Q: What is the target?

A: It is an IS200/IS605 family transposase from Flaviaesturariibacter, or possibly one domain of it.

Q: These are the starting sequences.

Target: MSTYTQLYYHIPFSVKYRQALLVDDWREELHRYDTGLIQGRGHKLLAINSVADHLHVLAGCKPRDPLPDLMRELKSNSSAWINARSFTARPFAWQEGYTAISVSPSAVGTVCGYIARQQEHHRTRSHREELIELLDAAGIAWKPEYLFTEPVE

Starting minibinder, 87 residues: MKKKRYTLYKRSFKKDKWVKLKSFGTKEEAKEYLEKEYGPKNVYEMPPPNPSKKNPLLLAKRPKDDEDYDPNLPTPQFTPIKLKVEQ

Modelled complex:
């Protein structure tokens, strides 16, 4: 039985507490590691980019690999890799949970361009503002207290 | 005389399959082939996601003449590489 799918996901990854930990010294290496994880599971990477407090992926995904499994493996393996390399002064963690927004084939070019311009976009908008805009445009309900984990005193 | 135990494959997204590149007698020959084919700075070996697995994540920077190369994508593109051990 043949199955034909074209499922594109735009996936932002927030550093826990929005800490500015993703620095130029190793961000390209992180992008390659995540590419390897995504494509090793049979998905196709279309775009990846980061600024200091978050990373964006656009990927074409196979439905045989459930999205929660992909997200868990991607986040757990990349955080373990970051920590094993001692790239950060304190243990690195991603924000718990995930956001994934479907992207139509006609919008792929626009989303790729958006992902490519993350440094420019970061200059004028916070990650919080960006996430809210993404959720609103996708019609996803959100509550302010649940967007980001706040540090405990 | 010597049987070739190691076969390199690359993932073709257009064909949705692994495509054989070449077979070798040793892992060292396979690595040398990849570095010669893609350039030594364009081959990346990274730790496997499952520590019980011994096969690293292998990527090669996708050359512009690869059928999967897309000039409209904004980031460096990578071809997954698999090294298979033959019996």
């Amino acid at each position: 039985m043949s199955t034909y799918t074209q499922l594109y996901y735009h996936i932002p990854f927030s550093v826990k507490y929005r800490q500015a930990l993703l620095v130029d010294d190793w961000r390209e290496e992180l992008h390659r590691y995540d590419t390897g994880l995504i494509q090793g599971r049979g998905h196709k990477l279309l775009a990846i980019n980061s600024v200091a407090d978050h990373l964006h992926v656009l990927a074409g995904c196979k439905p045989r690999d459930p999205l929660p499994d992909l997200m868990r493996e991607l986040k757990s393996n990349s955080s373990a890799w970051i920590n094993a390399r001692s790239f950060t002064a304190r243990p690195f963690a991603w924000q718990e949970g995930y956001t994934a927004i479907s992207v139509s084939p006609s919008a792929v070019g626009t989303v790729c361009g958006y992902i490519a311009r993350q440094q420019e976009h970061h200059r004028t908008r916070s990650h919080r503002e960006e996430l809210i805009e993404l959720l609103d445009a996708a019609g996803i309900a959100w509550k302010p207290e649940y967007l980001f984990t706040e540090p405990v005193e | 005389m010597k049987k070739k135990r190691y076969t390199l494959y690359k993932r073709s997204f257009k064909k949705d399959k692994w495509v054989k590149l070449k077979s070798f007698g040793t892992k060292e020959e396979a690595k040398e082939y990849l570095e010669k084919e893609y350039g030594p700075k364009n081959v990346y070996e990274m730790p496997p996601p499952n520590p019980s697995k011994k096969n690293p994540l292998l990527l090669a920077k996708r050359p512009k003449d690869d059928e999967d190369y897309d000039p409209n994508l904004p980031t460096p593109q990578f071809t997954p590489i698999k090294l298979k051990v033959e019996q």

Where is the site?

A: It spans a helical stretch of the target including R32, Y33, T35, G36, L37, Q39 and G40, a loop at G42 and H43, and a strand from K44 to I48. Around these lie target helix residues N77, A80, W81, C112 and A116, and loop residues K62 and R64. All structures and changes in binding here come from computation, not measurement.

Q: Trial 1 makes L57I+F78Y, in the binder's third and fourth strands. What happens?

A: The pair is predicted to strengthen binding and becomes the current lead. Both mutations keep their contacts: isoleucine rests on target Y33, G36 and L37, while tyrosine lies against target R32 and T35 and retains the backbone hydrogen bond to Q39. Binder T75 also reaches target A116. These conservative swaps may refine the fit, but neither can be credited alone.

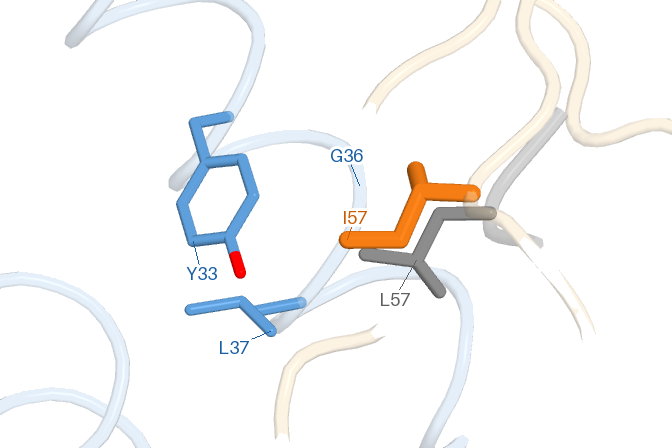
L57I beside target Y33, G36 and L37, with the old side chain gray, the new one orange and target residues blue. Each close-up shows one of several predicted models, with close polar atoms joined by dashes; the discussion ignores those that don't recur across predictions.

Q: Trial 2 puts P48L in a binder loop. How does it fare?

A: It is predicted to weaken binding and is dropped. The proline only grazes target Y33, and leucine finds no lasting partner. Binder P47, I57 and L59 lose contact with target W81, Y33 and T35, respectively. Proline restricts the backbone, so it may help by positioning other residues.

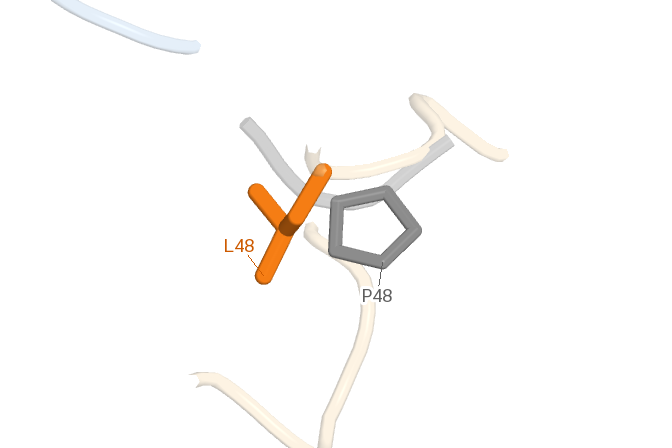
P48L, with no target residue near enough to draw.

Q: What about N55R, another loop mutation, in trial 3?

A: Predicted binding is about the same, so the current lead stands. Neither side chain holds onto the target, which may explain the indifference, although binder L59 and T75 slip from target R32 and A116.

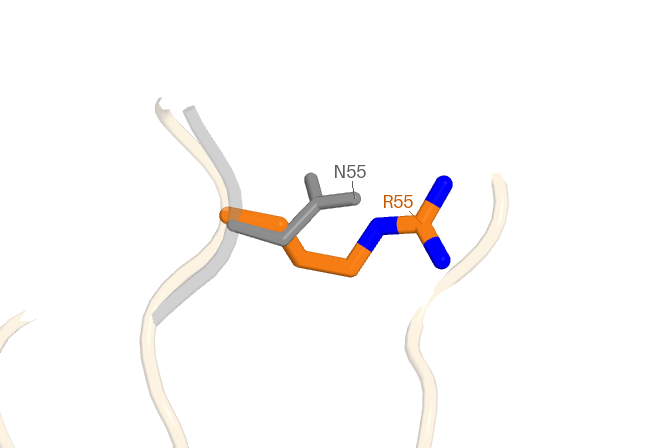
N55R, with no target residue within drawing range.

Q: Trial 4 combines M46V+P48L. What is the result?

A: This design is less likely to bind, by the model, and is set aside. Valine keeps methionine's contact with target Y33 but trades R32 for G36, while leucine just brushes Y33 and L37. Binder P47, P49 and I57 lose packing on target W81, L37 and Y33, respectively. P48L is already unfavorable alone, so valine's own effect is unclear.

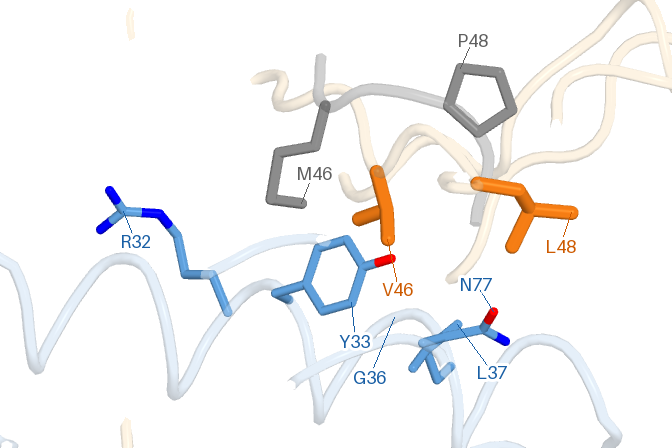
M46V+P48L with target R32, Y33, G36, L37 and N77.

Q: Trial 5 brings K61P into the binder's third strand. What follows?

A: It is predicted to improve binding and joins L57I+F78Y in the current lead. Neither lysine nor proline makes steady contact with the target. Elsewhere, binder R11 and F13 settle against target G42, with R11 close to the like-charged R64. Binder D16 loses its salt bridge to target K62, and binder M46 and P49 leave target R32 and L37. These mixed shifts do not explain the gain; proline may stiffen the backbone in a useful shape.

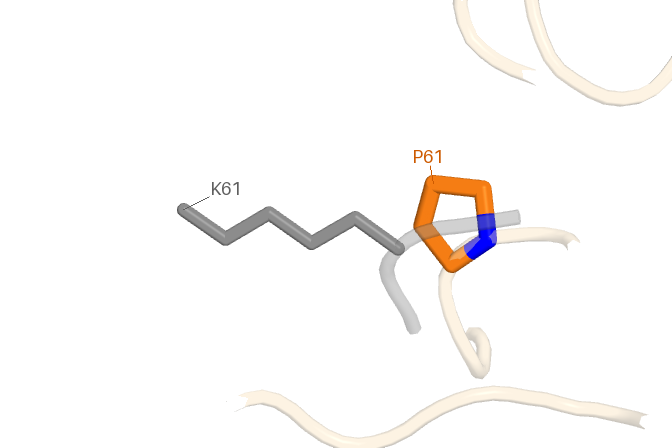
K61P, with no target residue close enough to show.

Q: And trial 6, D68L in a binder loop?

A: It leaves predicted binding essentially unchanged and is not kept. A backbone hydrogen bond to target K44 gives way to leucine packing against that lysine. Binder F13 moves from target Q39 and G42 to K62, and binder D16 gains packing on target R64. The gains and losses may cancel.

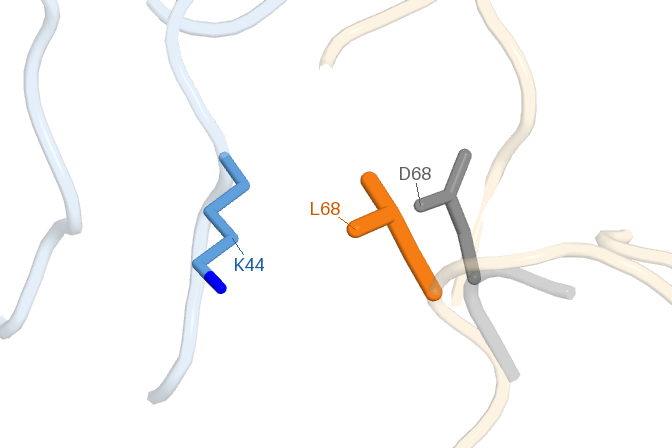
D68L next to target K44.

Q: Trial 7 pairs P49N+K84R, in a loop and the fourth strand. How do they do?

A: Together they are predicted to impair binding, and neither is adopted. In the current lead, binder P49 nestles against target N77, A80 and W81 and has a backbone hydrogen bond to Y33. Asparagine merely skims Y33, A80 and W81. Binder position 84 has no stable contact either way, so the loss of proline's fit is the likelier cause.

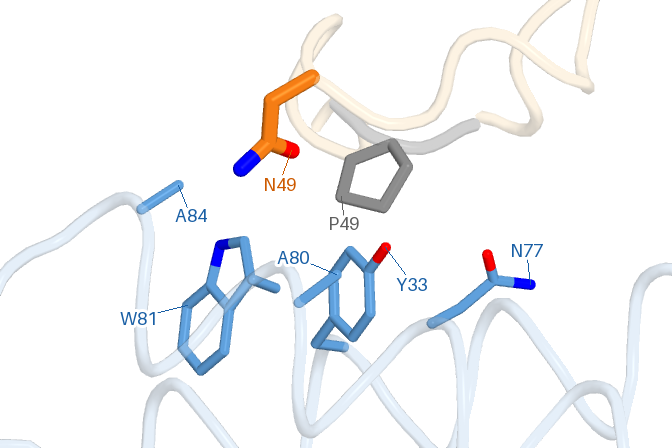
P49N with target Y33, N77, A80, W81 and A84.

Q: What does K84R do alone, in trial 8?

A: The model sees no real change in binding, and the current lead stays. One positive side chain replaces another without engaging the target, though binder Y78 picks up target T35. This points to P49N as the liability in the previous pair.

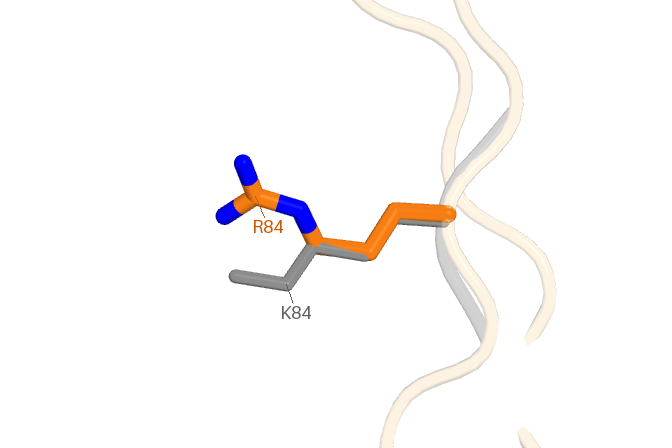
K84R, with no target residue in drawing range.

Q: Trial 9 changes two binder loop positions with P49N+L73I. What comes of it?

A: Binding is predicted to weaken sharply, so the pair is discarded. Asparagine hydrogen-bonds to target Y33 but lacks proline's packing on N77, A80 and W81. Isoleucine still meets target L46, yet binder P74 leaves target A47, and binder T75 loses its hydrogen bond to the backbone of target I48. Both regions suffer, so both mutations may contribute.

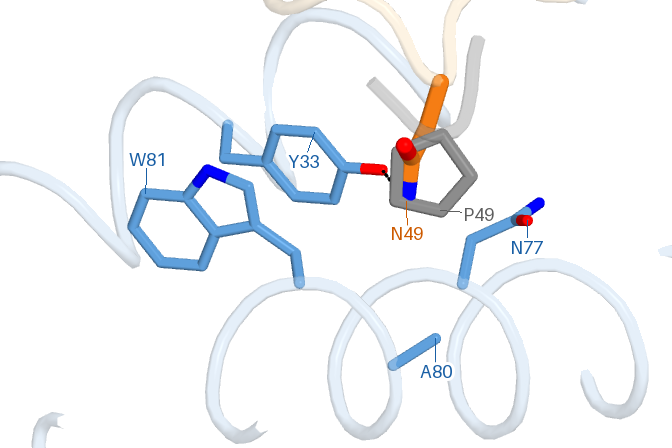
P49N among target Y33, N77, A80 and W81.

Q: How does N55R+L73I turn out in trial 10?

A: It is far less likely to bind, by the model, and goes no further. Arginine remains unengaged and isoleucine stays on target L46. Binder M46 shifts from target G36 and L37 to R32, and binder P47 loses target Y33. Since N55R is neutral on an earlier lead, suspicion falls on L73I or the combination.

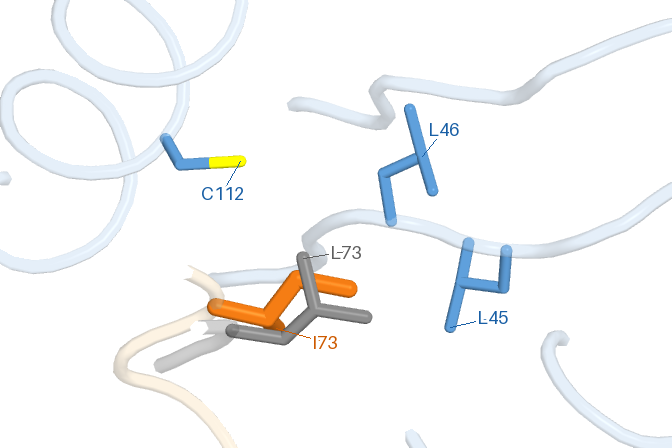
L73I near target L45, L46 and C112.

Q: Trial 11 places K54Y in a binder loop. What is the outcome?

A: Predicted binding holds about level, and the mutation is not carried forward. Like the lysine, the tyrosine has no steady target partner, so its ring seems to add nothing to the interface.

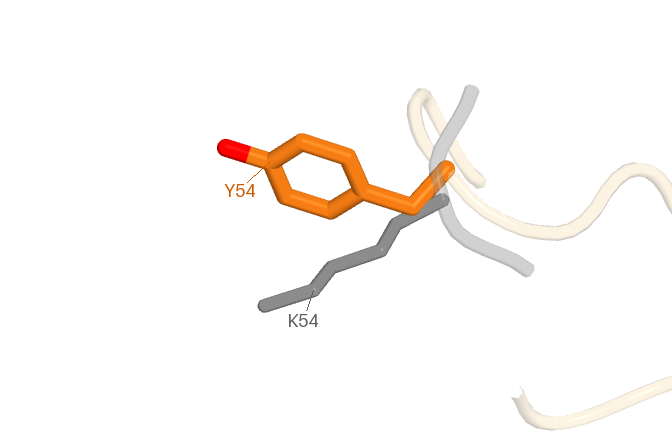
K54Y, with no target residue near enough to appear.

Q: Trial 12 returns to the third strand with I57E. What happens?

A: A large weakening of binding is predicted, so isoleucine stays. In the current lead it packs against target G40, whereas glutamate makes no lasting contact. Binder P49 also loses its bond to target Y33 and its packing on A80, although binder D70 gains a salt bridge to target K44. Glycine leaves the helix surface open to close packing, which probably suits leucine or isoleucine better than a charged group that needs water.

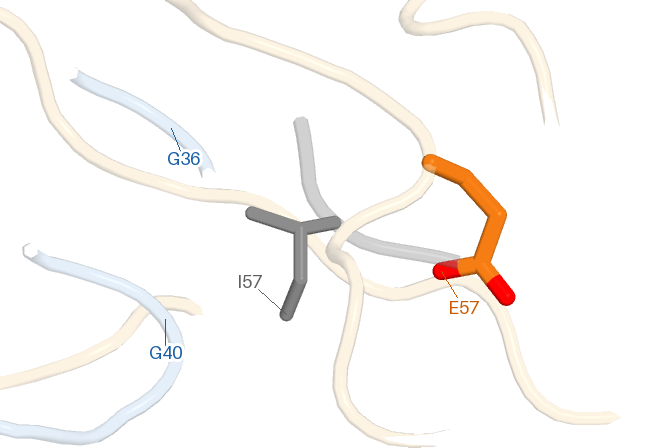
I57E facing target G36 and G40.

Q: What about P48L+L73I in trial 13?

A: The combination is predicted to impair binding severely and is rejected. Proline lightly touches target Y33 and W81; leucine grazes only W81. Isoleucine keeps target L46, but binder P74 and T75 again let go of target A47 and I48. Two separate loops may be disturbed at once.

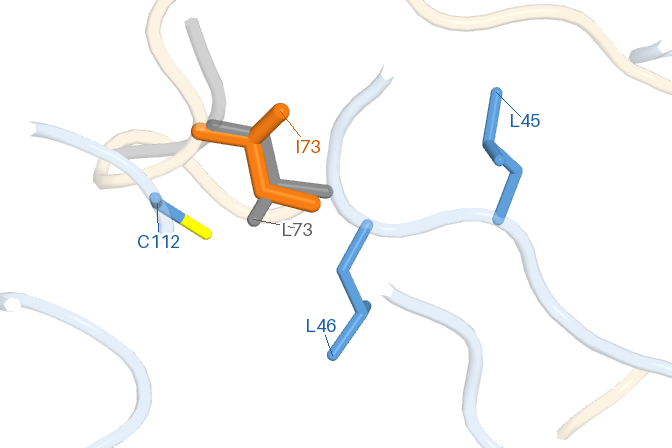
L73I alongside target L45, L46 and C112.

Q: Trial 14 takes L73I by itself. How does it fare?

A: It is less likely to bind, by the model, so leucine is retained. Contact with target L46 survives, but binder P74 and T75 lose their hold on target A47 and I48, and binder R11 leaves target G42. Isoleucine branches nearer the backbone than leucine, which may push this loop out of line with the target strand. The predicted loss is smaller than in any of its pairings.

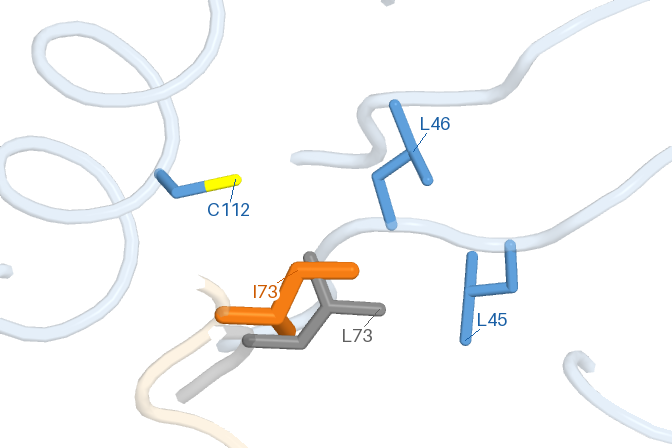
L73I with target L45, L46 and C112.

Q: Trial 15 makes D16Y in the binder's second strand. What is the effect?

A: It is predicted to weaken binding and is left out. In the current lead, aspartate touches target K62 and forms a salt bridge with R64. Tyrosine keeps only the K62 contact, and binder R11 leaves target G42. A negative charge appears better suited to this positive patch.

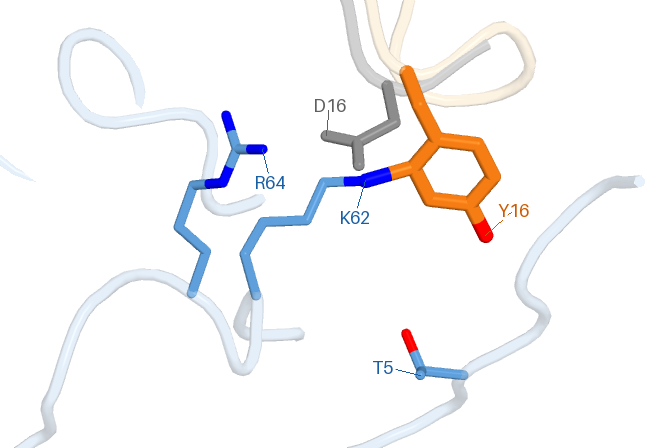
D16Y near target T5, K62 and R64.

Q: And P47Q, in a binder loop, for trial 16?

A: The model makes this design much less likely to bind, so proline remains. Its ring packs against target Y33 and W81, which glutamine scarcely reaches. Binder P49 loses its backbone bond to target Y33, and binder I57 leaves target G40. A flexible polar side chain probably cannot replace a rigid nonpolar ring against these aromatics.

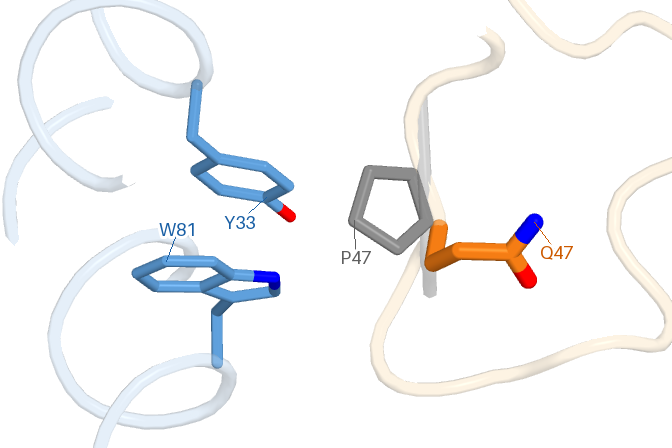
P47Q beside target Y33 and W81.

Q: Trial 17 joins F13L+D16S, in a loop and the neighboring strand. What results?

A: Binding is predicted to be greatly impaired, and the current lead is unchanged. Phenylalanine spans target Q39, G42, H43 and K44, while leucine reaches only K44. Serine gives up both target K62 and the salt bridge with R64. Lost aromatic coverage and lost charge may each matter, but their shares cannot be separated.

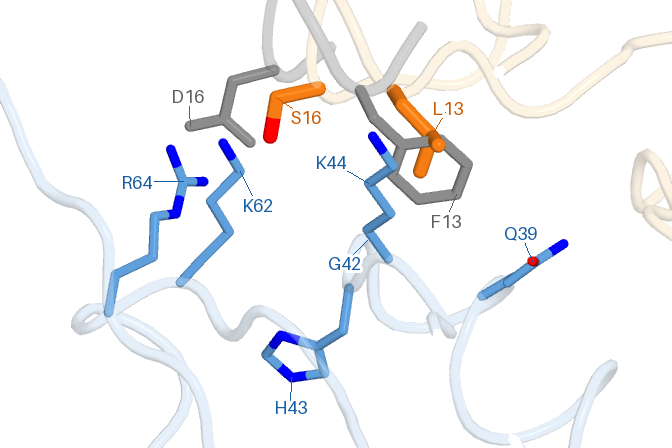
F13L+D16S with target Q39, G42, H43, K44, K62 and R64.

Q: Trial 18 has F13M+P49H, both in binder loops. How does it do?

A: It is predicted to weaken binding greatly and is not taken up. Methionine retains only target K44 from phenylalanine's footprint. Histidine hydrogen-bonds to target N77 and packs on N77 and A80, but forfeits proline's contacts with Y33 and W81. The new polar bonds apparently fail to compensate, though neither mutation is isolated.

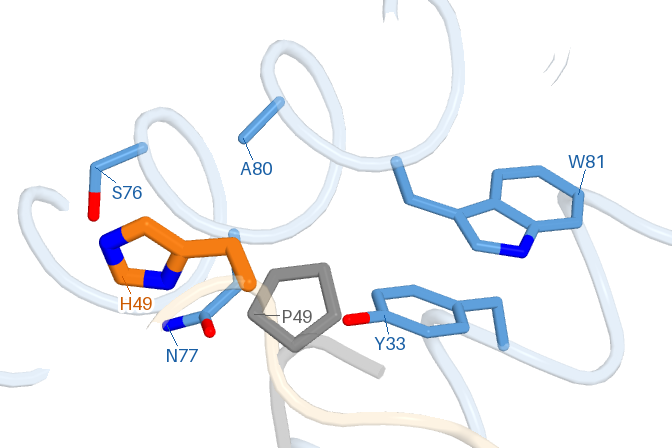
P49H with target Y33, S76, N77, A80 and W81.

Q: Which design is best overall?

A: The one from trial 5, carrying L57I+F78Y+K61P. It is predicted to bind far more strongly than the start, and its modelled interface is confident.

Final sequence: MKKKRYTLYKRSFKKDKWVKLKSFGTKEEAKEYLEKEYGPKNVYEMPPPNPSKKNPILLAPRPKDDEDYDPNLPTPQYTPIKLKVEQ

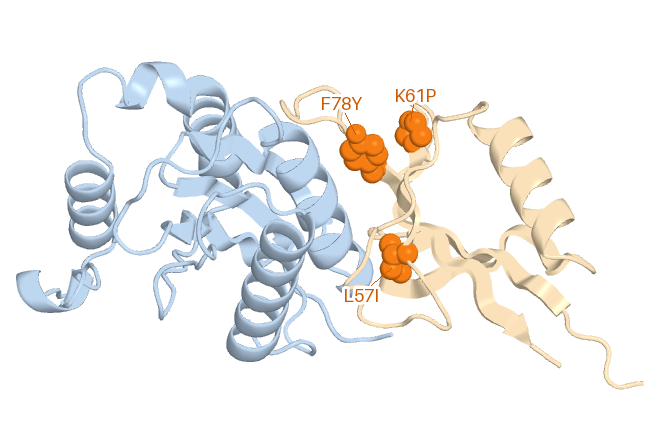
The final complex, with the target pale blue, the binder pale orange and side chains that differ from the start as orange spheres.

Q: What does this target want from a binder?

A: The predictions favor close nonpolar packing on its helices. That means binder prolines at 47 and 49 against target Y33, A80 and W81, with P48 between them, and a hydrophobic residue at 57 over the glycine-bearing helix. Binder Y78 comes with the improved design and lies on target R32, while P61 seems to help indirectly.

They also favor binder L73 on target L46, with binder P74 and T75 following the target strand, and an acidic binder D16 facing target K62 and R64. A broad aromatic side chain at binder 13 looks preferable across target Q39 to K44, though that evidence comes only from paired mutations.

The changes to avoid, by these predictions, are replacing the prolines at binder 47 to 49, putting negative charge at 57, removing it at 16, and swapping leucine for isoleucine at 73. Binder positions 54, 55, 68 and 84 tolerate the substitutions tried but gain nothing from them.